A nanobody against a bacterial peptidyl-prolyl cis-trans isomerase, round by round

The target is a bacterial peptidyl-prolyl cis-trans isomerase, and the binder is a nanobody; residues are numbered sequentially along each chain.

Target sequence: MKIFKVLSILSIGLLAVSTQAKNVVLHTNYGEIKIALEQEKAPISSQNFLQYSESGFYNGTIFHRVIDGFMVQAGGFEVDMKQKKANAPIHNEANNGLKNLRGTVAMARTSDPHSATSQFFINTVDNDFLNFSAETARGWGYAVFGNVIEGMDVVDKISQVDTGRSGFHRDVPKQEIIIQSVTVE

Starting nanobody: QVQLVESGGGLVQAGGSLRLSCAASGRLRGILFIGWFRQAQGKEREFVATIAWFGFITYYTNSVKGRFTISRDDATNTVYLQMNSLKPEDTAIYYCAASKTTSRELLTRPKSYIYWGQGTQVTVSS

Structure prediction before any mutation:
């Protein structure tokens, strides 16, 4: 008479759930741009960008401002410079230690440091004049919340397009550069 | 090429005001800052103020803060320098200049500005 003790090896495979930073893919008519988000260092800006991405807000928006040797900006305007109505503004996280280096993604805003909504830009060079220096109107800078991990060549192609004036807006691409859809990975 | 044309200089009594204009034209692609420098008789050209061509970033030399305001009209590609509470020491030739630099520390340096206007005289009498 042998009693077998079944040793239940509960392989709860250690969910080394590394909380991986979420990636966002912009599907544009110029190609794909994959952005890794800085969810730990820029939690407010990252969640804000995810909400616009997941709701489809960015679908059909354009890169409406392109400045060669500086940055490319998107996420606020549809074709013909029609501005989309955005959600309430968010707090500026530019004091998070992230720098406006080439390939980083930052929140665009008005002269009010805490006025960012949907618009973002991708730095095409190192832009140290955008970095946080002090919690003042002059010193707040622009909050980096991610970086391009794939498609920086697409960003560089966008930066080289011909631009001109559209009404009171300068540096508007003459060829429409459209975010067709956005996926979150 | 970029062309910069200053106007609005002249003679004014101490405590008075002038508004300088800098009309920018030509191939403005890649210009990031337009600013003002000045050169008094027998002195080197010195930084006064600069404004981002695309946004809200401005820098001023300490001696003009609170008295001078730099601004921009995007419809006319014009940068303005509103000079209030003028002093005799503000007497100089004022130059408009354009830069492509992204370095904060270089924005006050004449050598980082690649296009220059011909200058406009400002004379402040005591």
């Amino acid at each position: 008479m042998k009693i077998f003790k079944v040793l239940s090896i509960l392989s709860i495979g250690l969910l080394a759930v590394s909380t991986q930073a979420k990636n966002v893919v912009l599907h544009t008519n110029y190609g794909e741009i994959k952005i890794a988000l800085e969810q730990e260092k820029a939690p407010i800006s990252s969640q804000n960008f995810l909400q616009y991405s997941e709701s489809g807000f960015y679908n059909g928006t354009i890169f409406h401002r392109v400045i060669d040797g500086f940055m490319v900006q998107a996420g606020g305007f549809e074709v013909d410079m029609k501005q989309k109505k955005a959600n309430a503004p968010i707090h500026n996280e530019a004091n998070n230690g992230l720098k406006n280096l080439r390939g980083t993604v930052a929140m665009a805003r008005t002269s009010d440091p805490h006025s960012a909504t949907s618009q973002f830009f991708i730095n095409t060079v190192d832009n140290d004049f955008l970095n946080f220096s002090a919690e003042t109107a002059r010193g707040w800078g622009y909050a980096v919340f991610g970086n391009v991990i794939e498609g920086m060549d697409v960003v560089d192609k966008i930066s080289q397009v011909d631009t001109g004036r559209s009404g009171f807006h300068r540096d508007v691409p003459k060829q429409e550069i459209i975010i067709q859809s956005v996926t979150v990975e | 090429q970029v062309q910069l044309v200053e106007s609005g200089g002249g003679l004014v009594q101490a405590g008075g005001s002038l508004r300088l204009s800098c009309a920018a034209s030509g191939r403005l692609r890649g210009i990031l800052f337009i600013g003002w420098f000045r050169q008094a008789q027998g002195k080197e050209r010195e930084f006064v103020a600069t404004i981002a061509w695309f946004g809200f970033i401005t820098y001023y030399t300490n001696s003009v803060k609170g008295r001078f305001t730099i601004s921009r009209d995007d419809a006319t590609n014009t940068v303005y320098l509103q000079m209030n509470s003028l002093k005799p020491e503000d007497t100089a030739i004022y130059y408009c200049a354009a830069s492509k630099t992204t370095s904060r520390e270089l924005l006050t340096r004449p050598k980082s500005y690649i296009y220059w206007g011909q200058g406009t005289q400002v004379t402040v009498s005591s």

Every structure and every change in binding described here was calculated by a model, and none was measured in an experiment.

1. The first round began from the starting nanobody as the working design and made two mutations in CDR2: W to L at position 53 and F to H at position 54. The pair was predicted to bind more tightly, and it became the new working design. W53 had lain against the target's R170 and hydrogen-bonded to it through its backbone, whereas L53 made no lasting contact. F54 had sat among the target's R65, I67, F70 and F129. H54 kept its place beside I67 and F70 and added a hydrogen bond to R65. A ring that is also polar probably suits a spot where an arginine borders hydrophobic residues, though the two mutations were not tested apart.

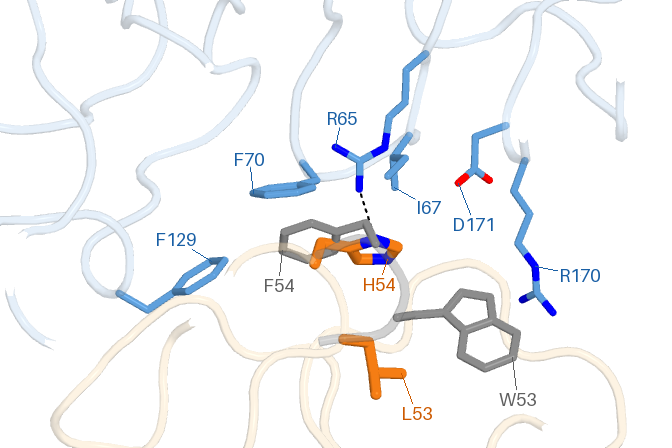
W to L at position 53 and F to H at position 54, with the old side chains gray, the new ones orange and the target's R65, I67, F70, F129, R170 and D171 blue. Only one of the repeated predictions is pictured each time, with dashes for its possible hydrogen bonds; the text counts only contacts that most of the models share.

2. This round combined F to G at position 33, in CDR1, with T to W at position 58, in CDR2. The predicted effect was strongly negative, and the working design stayed as it was. F33 had rested against the target's F129, while T58 had only grazed R138. The model could not place the variant reliably, so its new contacts cannot be read. Glycine has no side chain with which to replace the phenylalanine ring against F129, which may be part of the loss, but the bulky W58 arrived at the same time and could share the blame.

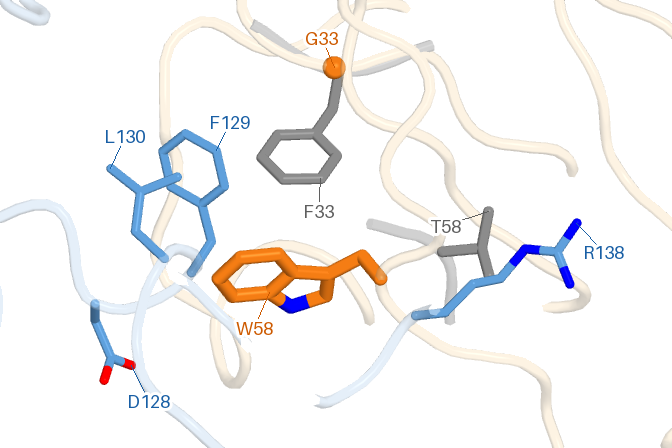
F to G at position 33 and T to W at position 58, laid onto the earlier design's pose near the target's D128, F129, L130 and R138.

3. Three neighbors in CDR3 changed together: T to G at position 102, S to L at position 103 and R to G at position 104. The variant was a far poorer predicted binder and was not kept. T102 had used its side chain to hydrogen-bond to the backbone of the target's D126, touched N127 and F129, and paired backbone to backbone with D128 and F129. R104 had hydrogen-bonded to D128 through its backbone and to the backbones of D128 and N131 through its side chain. S103 had made only slight contact with D128. No trustworthy pose emerged for the variant. Two glycines cannot supply the lost side-chain hydrogen bonds, a likely contributor, though the share of each mutation is unknown.

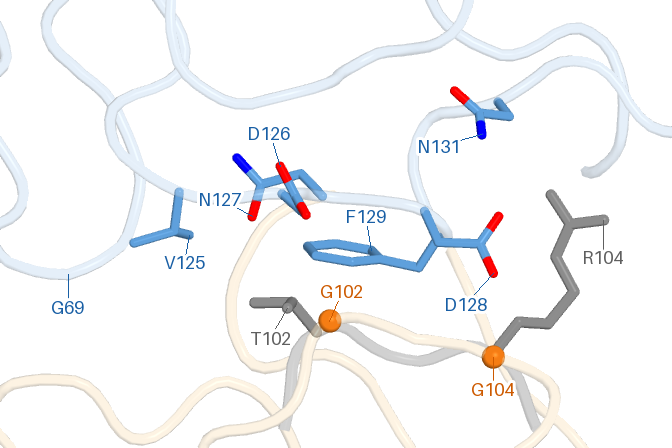
T to G at position 102 and R to G at position 104, beside the target's G69, V125, D126, N127, D128, F129 and N131.

4. A single mutation followed in CDR2, F to T at position 56. Predicted affinity was much lower, and the working design was unchanged. F56 had lain against the target's T110 and S111. The variant had no dependable pose, so what T56 would touch is not known. Because this mutation was made alone, the loss belongs to it: threonine is smaller and has no aromatic ring, so it probably covers this patch less well.

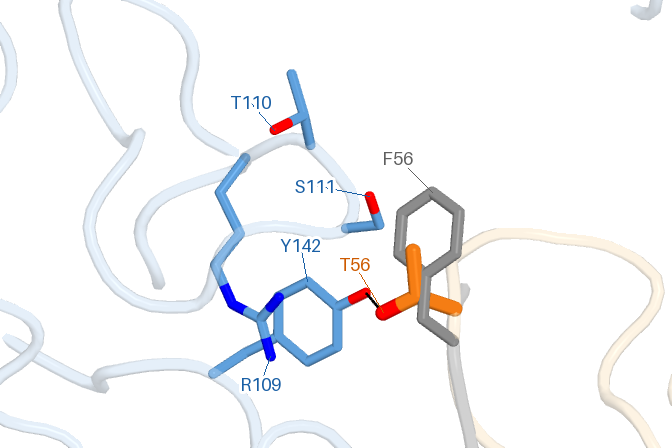
F to T at position 56, near the target's R109, T110, S111 and Y142.

5. The next mutation was in CDR1, L to I at position 32. It was expected to enhance affinity and was carried forward. L32 had touched the target's F70; I32 kept that contact and also reached F129. Both side chains are hydrophobic and the same size, so the gain may come from isoleucine's different branching, which here met a second aromatic residue.

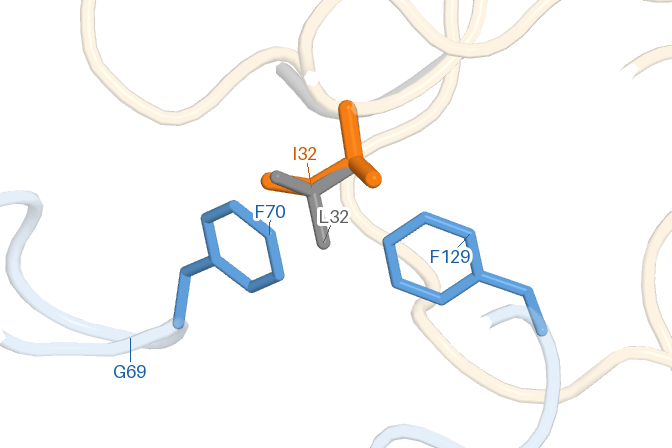
L to I at position 32, near the target's G69, F70 and F129.

6. Also in CDR1, R was changed to G at position 29. This was a better predicted binder, and it became the working design. In the starting nanobody R29 had formed a salt bridge with the target's D68, but in the design that entered this round it made only slight contact with V161 and T163. G29 touched nothing lastingly. Little was therefore given up, although the contacts do not show why the prediction actually improved.

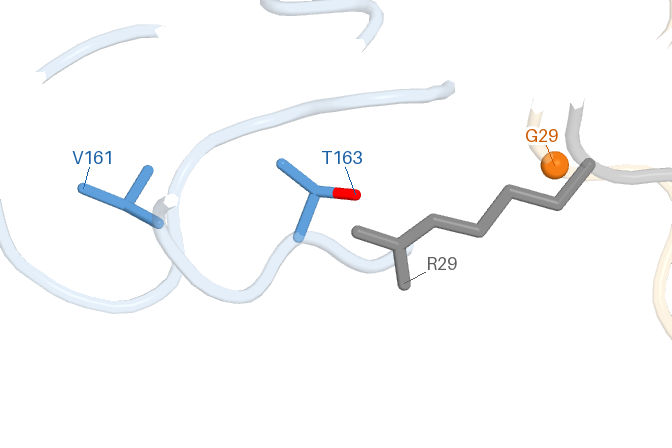
R to G at position 29, near the target's V161 and T163.

7. Attention returned to CDR3, with T to H at position 102. Predicted affinity was about the same, so the mutation was not carried forward. H102 hydrogen-bonded to the backbone of the target's G69 and to N127, touched V125, and kept the backbone pairing with D128 and F129. In exchange, T102's hydrogen bond to the backbone of D126 and its contacts with N127 and F129 disappeared. Elsewhere, I32 lost F70, I57 lost L130, and R104 lost its side-chain bond to the backbone of D128. The larger polar ring seems to have gained about as much as it cost.

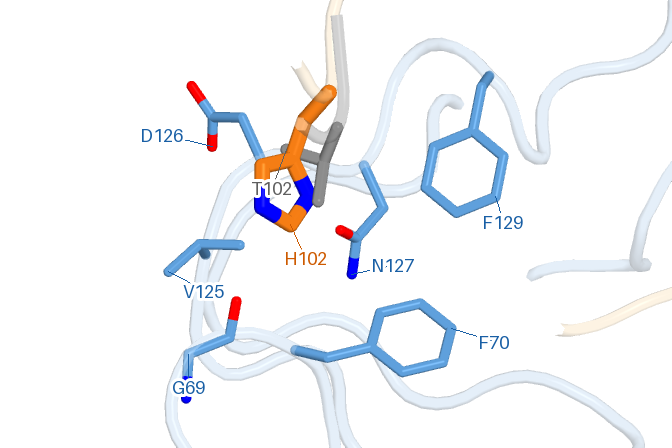
T to H at position 102, near the target's G69, F70, V125, D126, N127 and F129.

8. Three mutations came together: F to R at position 33 in CDR1, Y to W at position 59 in CDR2 and T to P at position 102 in CDR3. The variant was predicted to bind far more weakly and was dropped. F33 had rested on the target's F129, Y59 had hydrogen-bonded to the backbone of that same residue, and T102 had held its bonds to D126, D128 and F129. The model offered no reliable placement for the replacements. Putting a charged arginine where an aromatic ring had met F129 is a plausible source of trouble, but the three effects cannot be separated.

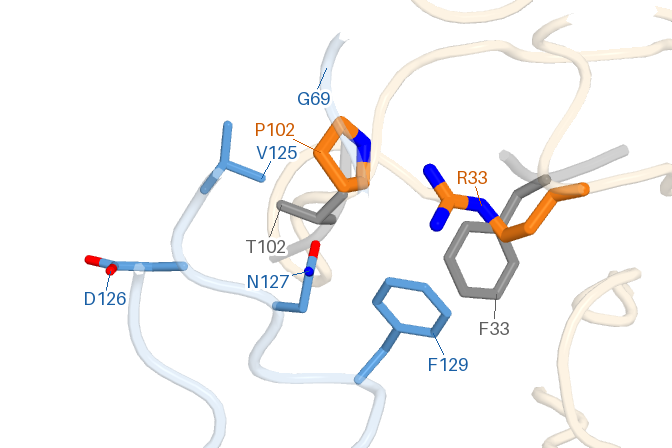
F to R at position 33 and T to P at position 102, near the target's G69, V125, D126, N127 and F129.

9. Two CDR2 positions changed here, H to Q at position 54 and I to V at position 57. The predicted effect was strongly negative, and the working design stayed put. Q54 preserved the hydrogen bond to the target's R65 and the contacts with I67 and F70, losing only some contact with R65 itself. I57 had touched F129, L130 and Y142, while the smaller V57 reached only F129. Valine's shorter side chain may account for the lost reach, yet these modest changes do not explain so large a drop.

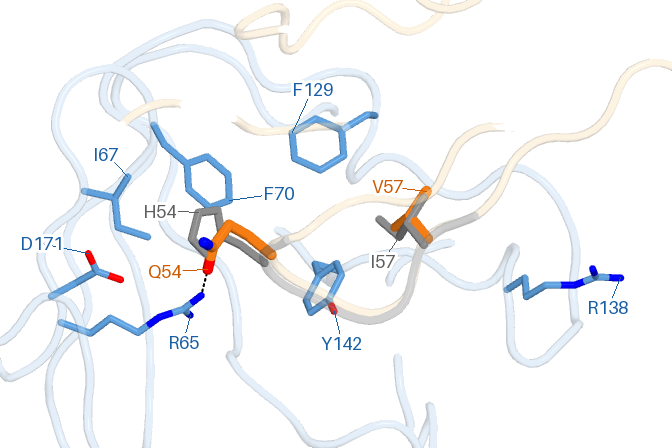
H to Q at position 54 and I to V at position 57, near the target's R65, I67, F70, F129, R138, Y142 and D171.

10. This round paired I to W at position 32, in CDR1, with F to S at position 56, in CDR2. It was a far poorer predicted binder and was not adopted. I32 had sat against the target's F70 and F129. F56 had covered T110 and S111, and its backbone had hydrogen-bonded to Y142. The variant's pose could not be trusted. Serine, like the threonine of round 4, is small and lacks a ring, which fits the loss, but the much larger W32 may also have contributed.

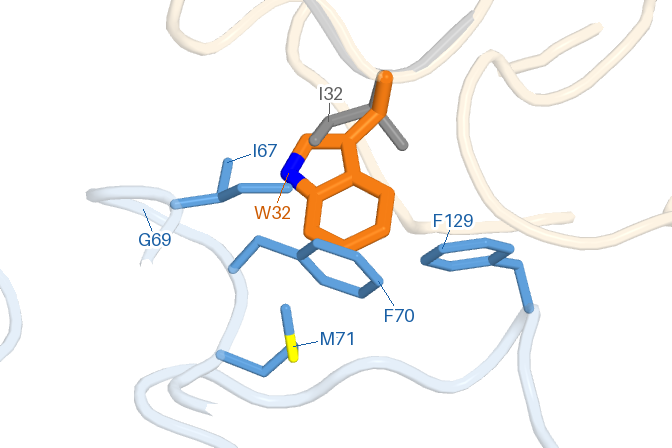
I to W at position 32, laid onto the earlier design's pose near the target's I67, G69, F70, M71 and F129.

11. A single mutation, I to L at position 32, put back the residue found in the starting nanobody. Predicted affinity was lower, and I32 was retained. L32 still touched the target's F70 but no longer reached F129. This mirrors round 5, and again the likeliest reason is the shape of the side chain, since hydrophobicity and size hardly differ.

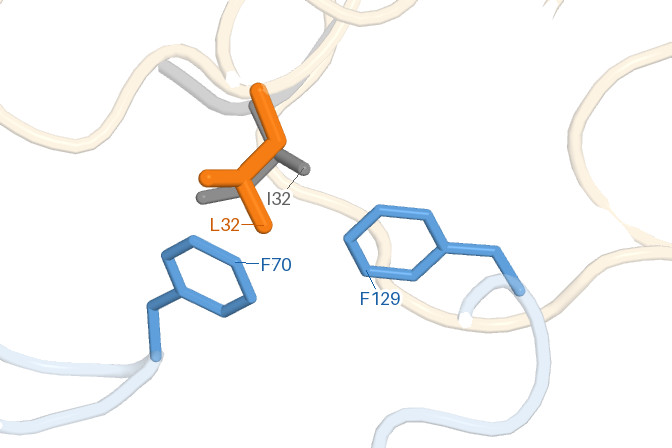
I to L at position 32, near the target's F70 and F129.

12. Three CDR2 mutations were made at once: A to I at position 52, G to I at position 55 and F to L at position 56. They were expected to reduce affinity greatly, and none was kept. I52 stayed against the target's F129, as A52 had. I55 gained contacts with F129, L130 and Y142, where G55 had only brushed Y142. L56, however, held none of F56's contacts with T110, S111 and Y142. F33 and I57 also lost F129, and H54 exchanged its side-chain bond to R65 for a backbone one. The loss of the aromatic ring at 56 agrees with round 4, though the added bulk at 52 and 55 may matter too.

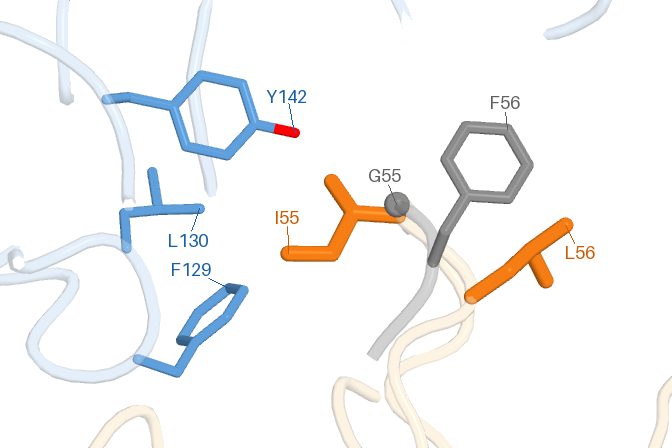
G to I at position 55 and F to L at position 56, with the old binder laid onto the new pose near the target's F129, L130 and Y142.

13. In CDR1, G was changed to L at position 30. The variant was predicted to bind much more weakly, and the working design did not change. G30 had made only slight contact with the target's D68, whereas L30 lay directly against it. At the same time, T102 lost its backbone pairing with F129. A hydrophobic side chain is a poor match for a charged aspartate, which probably explains at least part of the loss.

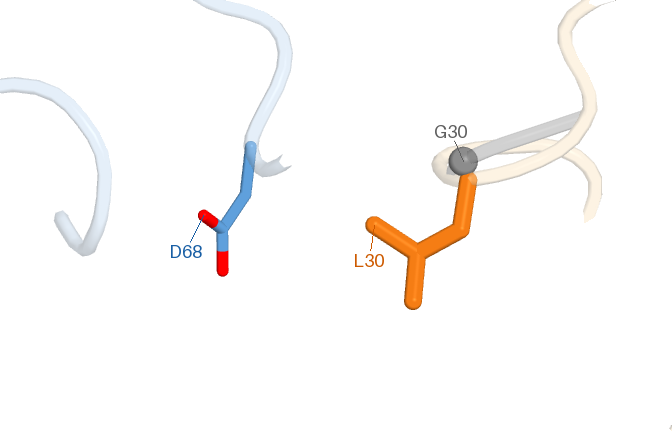
G to L at position 30, near the target's D68.

14. The next single mutation was G to A at position 55, in CDR2. Predicted affinity was higher, and A55 entered the working design. G55 had only brushed the target's Y142; A55 made firm contact with it. H54 gained a backbone hydrogen bond to R65, while I57 lost its contact with L130. Alanine's small hydrophobic group probably adds contact with the tyrosine while asking for little room.

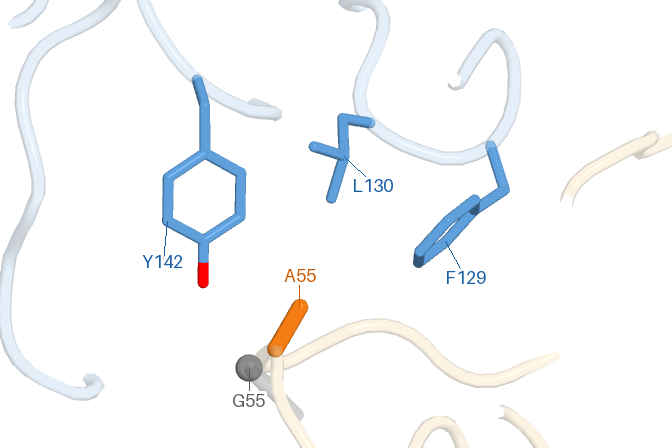
G to A at position 55, near the target's F129, L130 and Y142.

15. This round joined H to Y at position 54, in CDR2, with R to E at position 104, in CDR3. It was a poorer predicted binder, and the working design was kept. Y54 touched the target's R65, I67 and F70 and hydrogen-bonded to D171, but the backbone bond to R65 was gone. E104 kept its backbone bond to D128, yet lost R104's side-chain bonds to the backbones of D128 and N131. Its negative charge also now sat close to that of D128, and this repulsion is a likely cost, though Y54 cannot be cleared.

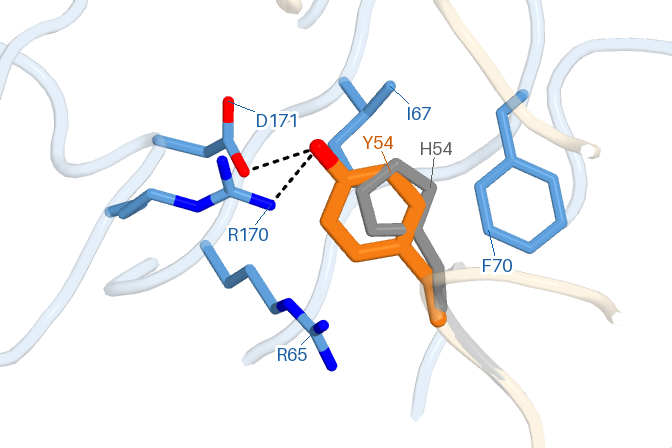
H to Y at position 54, near the target's R65, I67, F70, R170 and D171.

16. Three mutations were combined: I to L at position 32 in CDR1, with I to V at position 57 and T to D at position 58 in CDR2. The predicted effect was positive, and all three were carried forward. L32 touched the target's F70 but not F129, and V57 made weaker contact with F129 and Y142 than I57 had. D58 formed a salt bridge with R138, which T58 had only grazed. This pairing of opposite charges may have outweighed the contacts lost at 32 and 57, but the mutations were not separated.

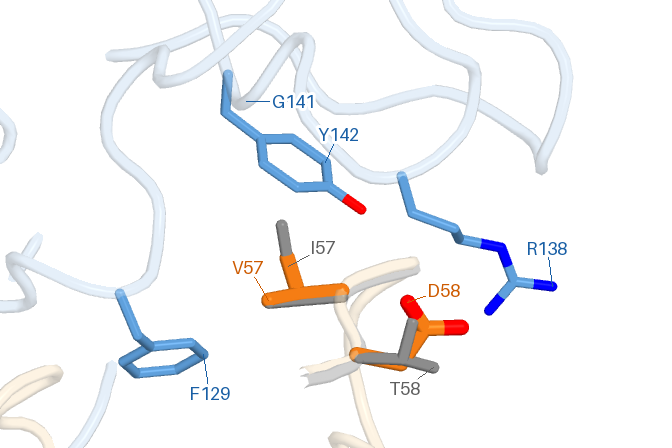
I to V at position 57 and T to D at position 58, near the target's F129, R138, G141 and Y142.

The design from round 16 was the best overall, with a predicted affinity far higher than that of the starting nanobody. It differs from the start by G29, L53, H54, A55, V57 and D58; position 32 ended as leucine, as it began.

Final nanobody: QVQLVESGGGLVQAGGSLRLSCAASGRLGGILFIGWFRQAQGKEREFVATIALHAFVDYYTNSVKGRFTISRDDATNTVYLQMNSLKPEDTAIYYCAASKTTSRELLTRPKSYIYWGQGTQVTVSS

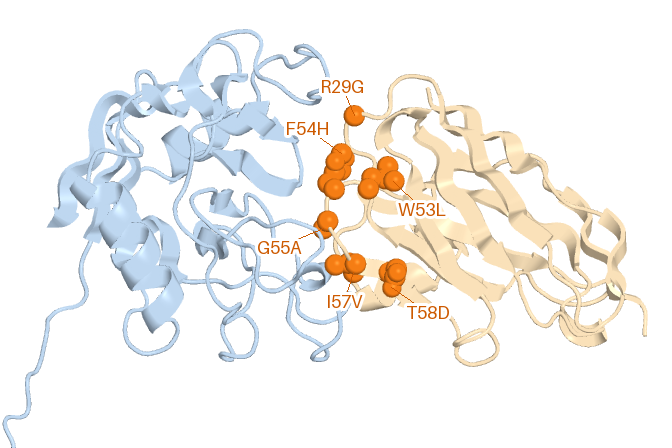
The whole final complex, with the target pale blue, the binder pale orange and the side chains that differ from the start shown as orange spheres.

What this target wants from a binder

The predictions favor an aromatic side chain at position 56, against the target's T110 and S111: threonine alone cost a great deal, and serine and leucine appeared only in losing combinations. F33, which meets F129, also looks worth keeping, although its replacements were never tested alone. Position 32 calls for a medium-sized hydrophobic residue facing F70. Isoleucine beat leucine in both direct comparisons, yet leucine sits in the best design.

Near R65, I67 and F70, histidine at 54 is the favored choice, with its advantage unproven in isolation. Position 55 favors a small residue, alanine over glycine. An acid at 58 suits R138, with the same caution about combined mutations. Valine at 57 appeared in both a losing and a winning set, so no rule follows.

In CDR3, T102 and R104 bond along D126 to N131. Histidine at 102 was about equal to threonine, but glycine or proline there, and glycine or glutamate at 104, came only with losses. The predictions advise against leucine at 30, beside D68, and more tentatively against negative charge near D128. Arginine at 29 is better replaced by glycine.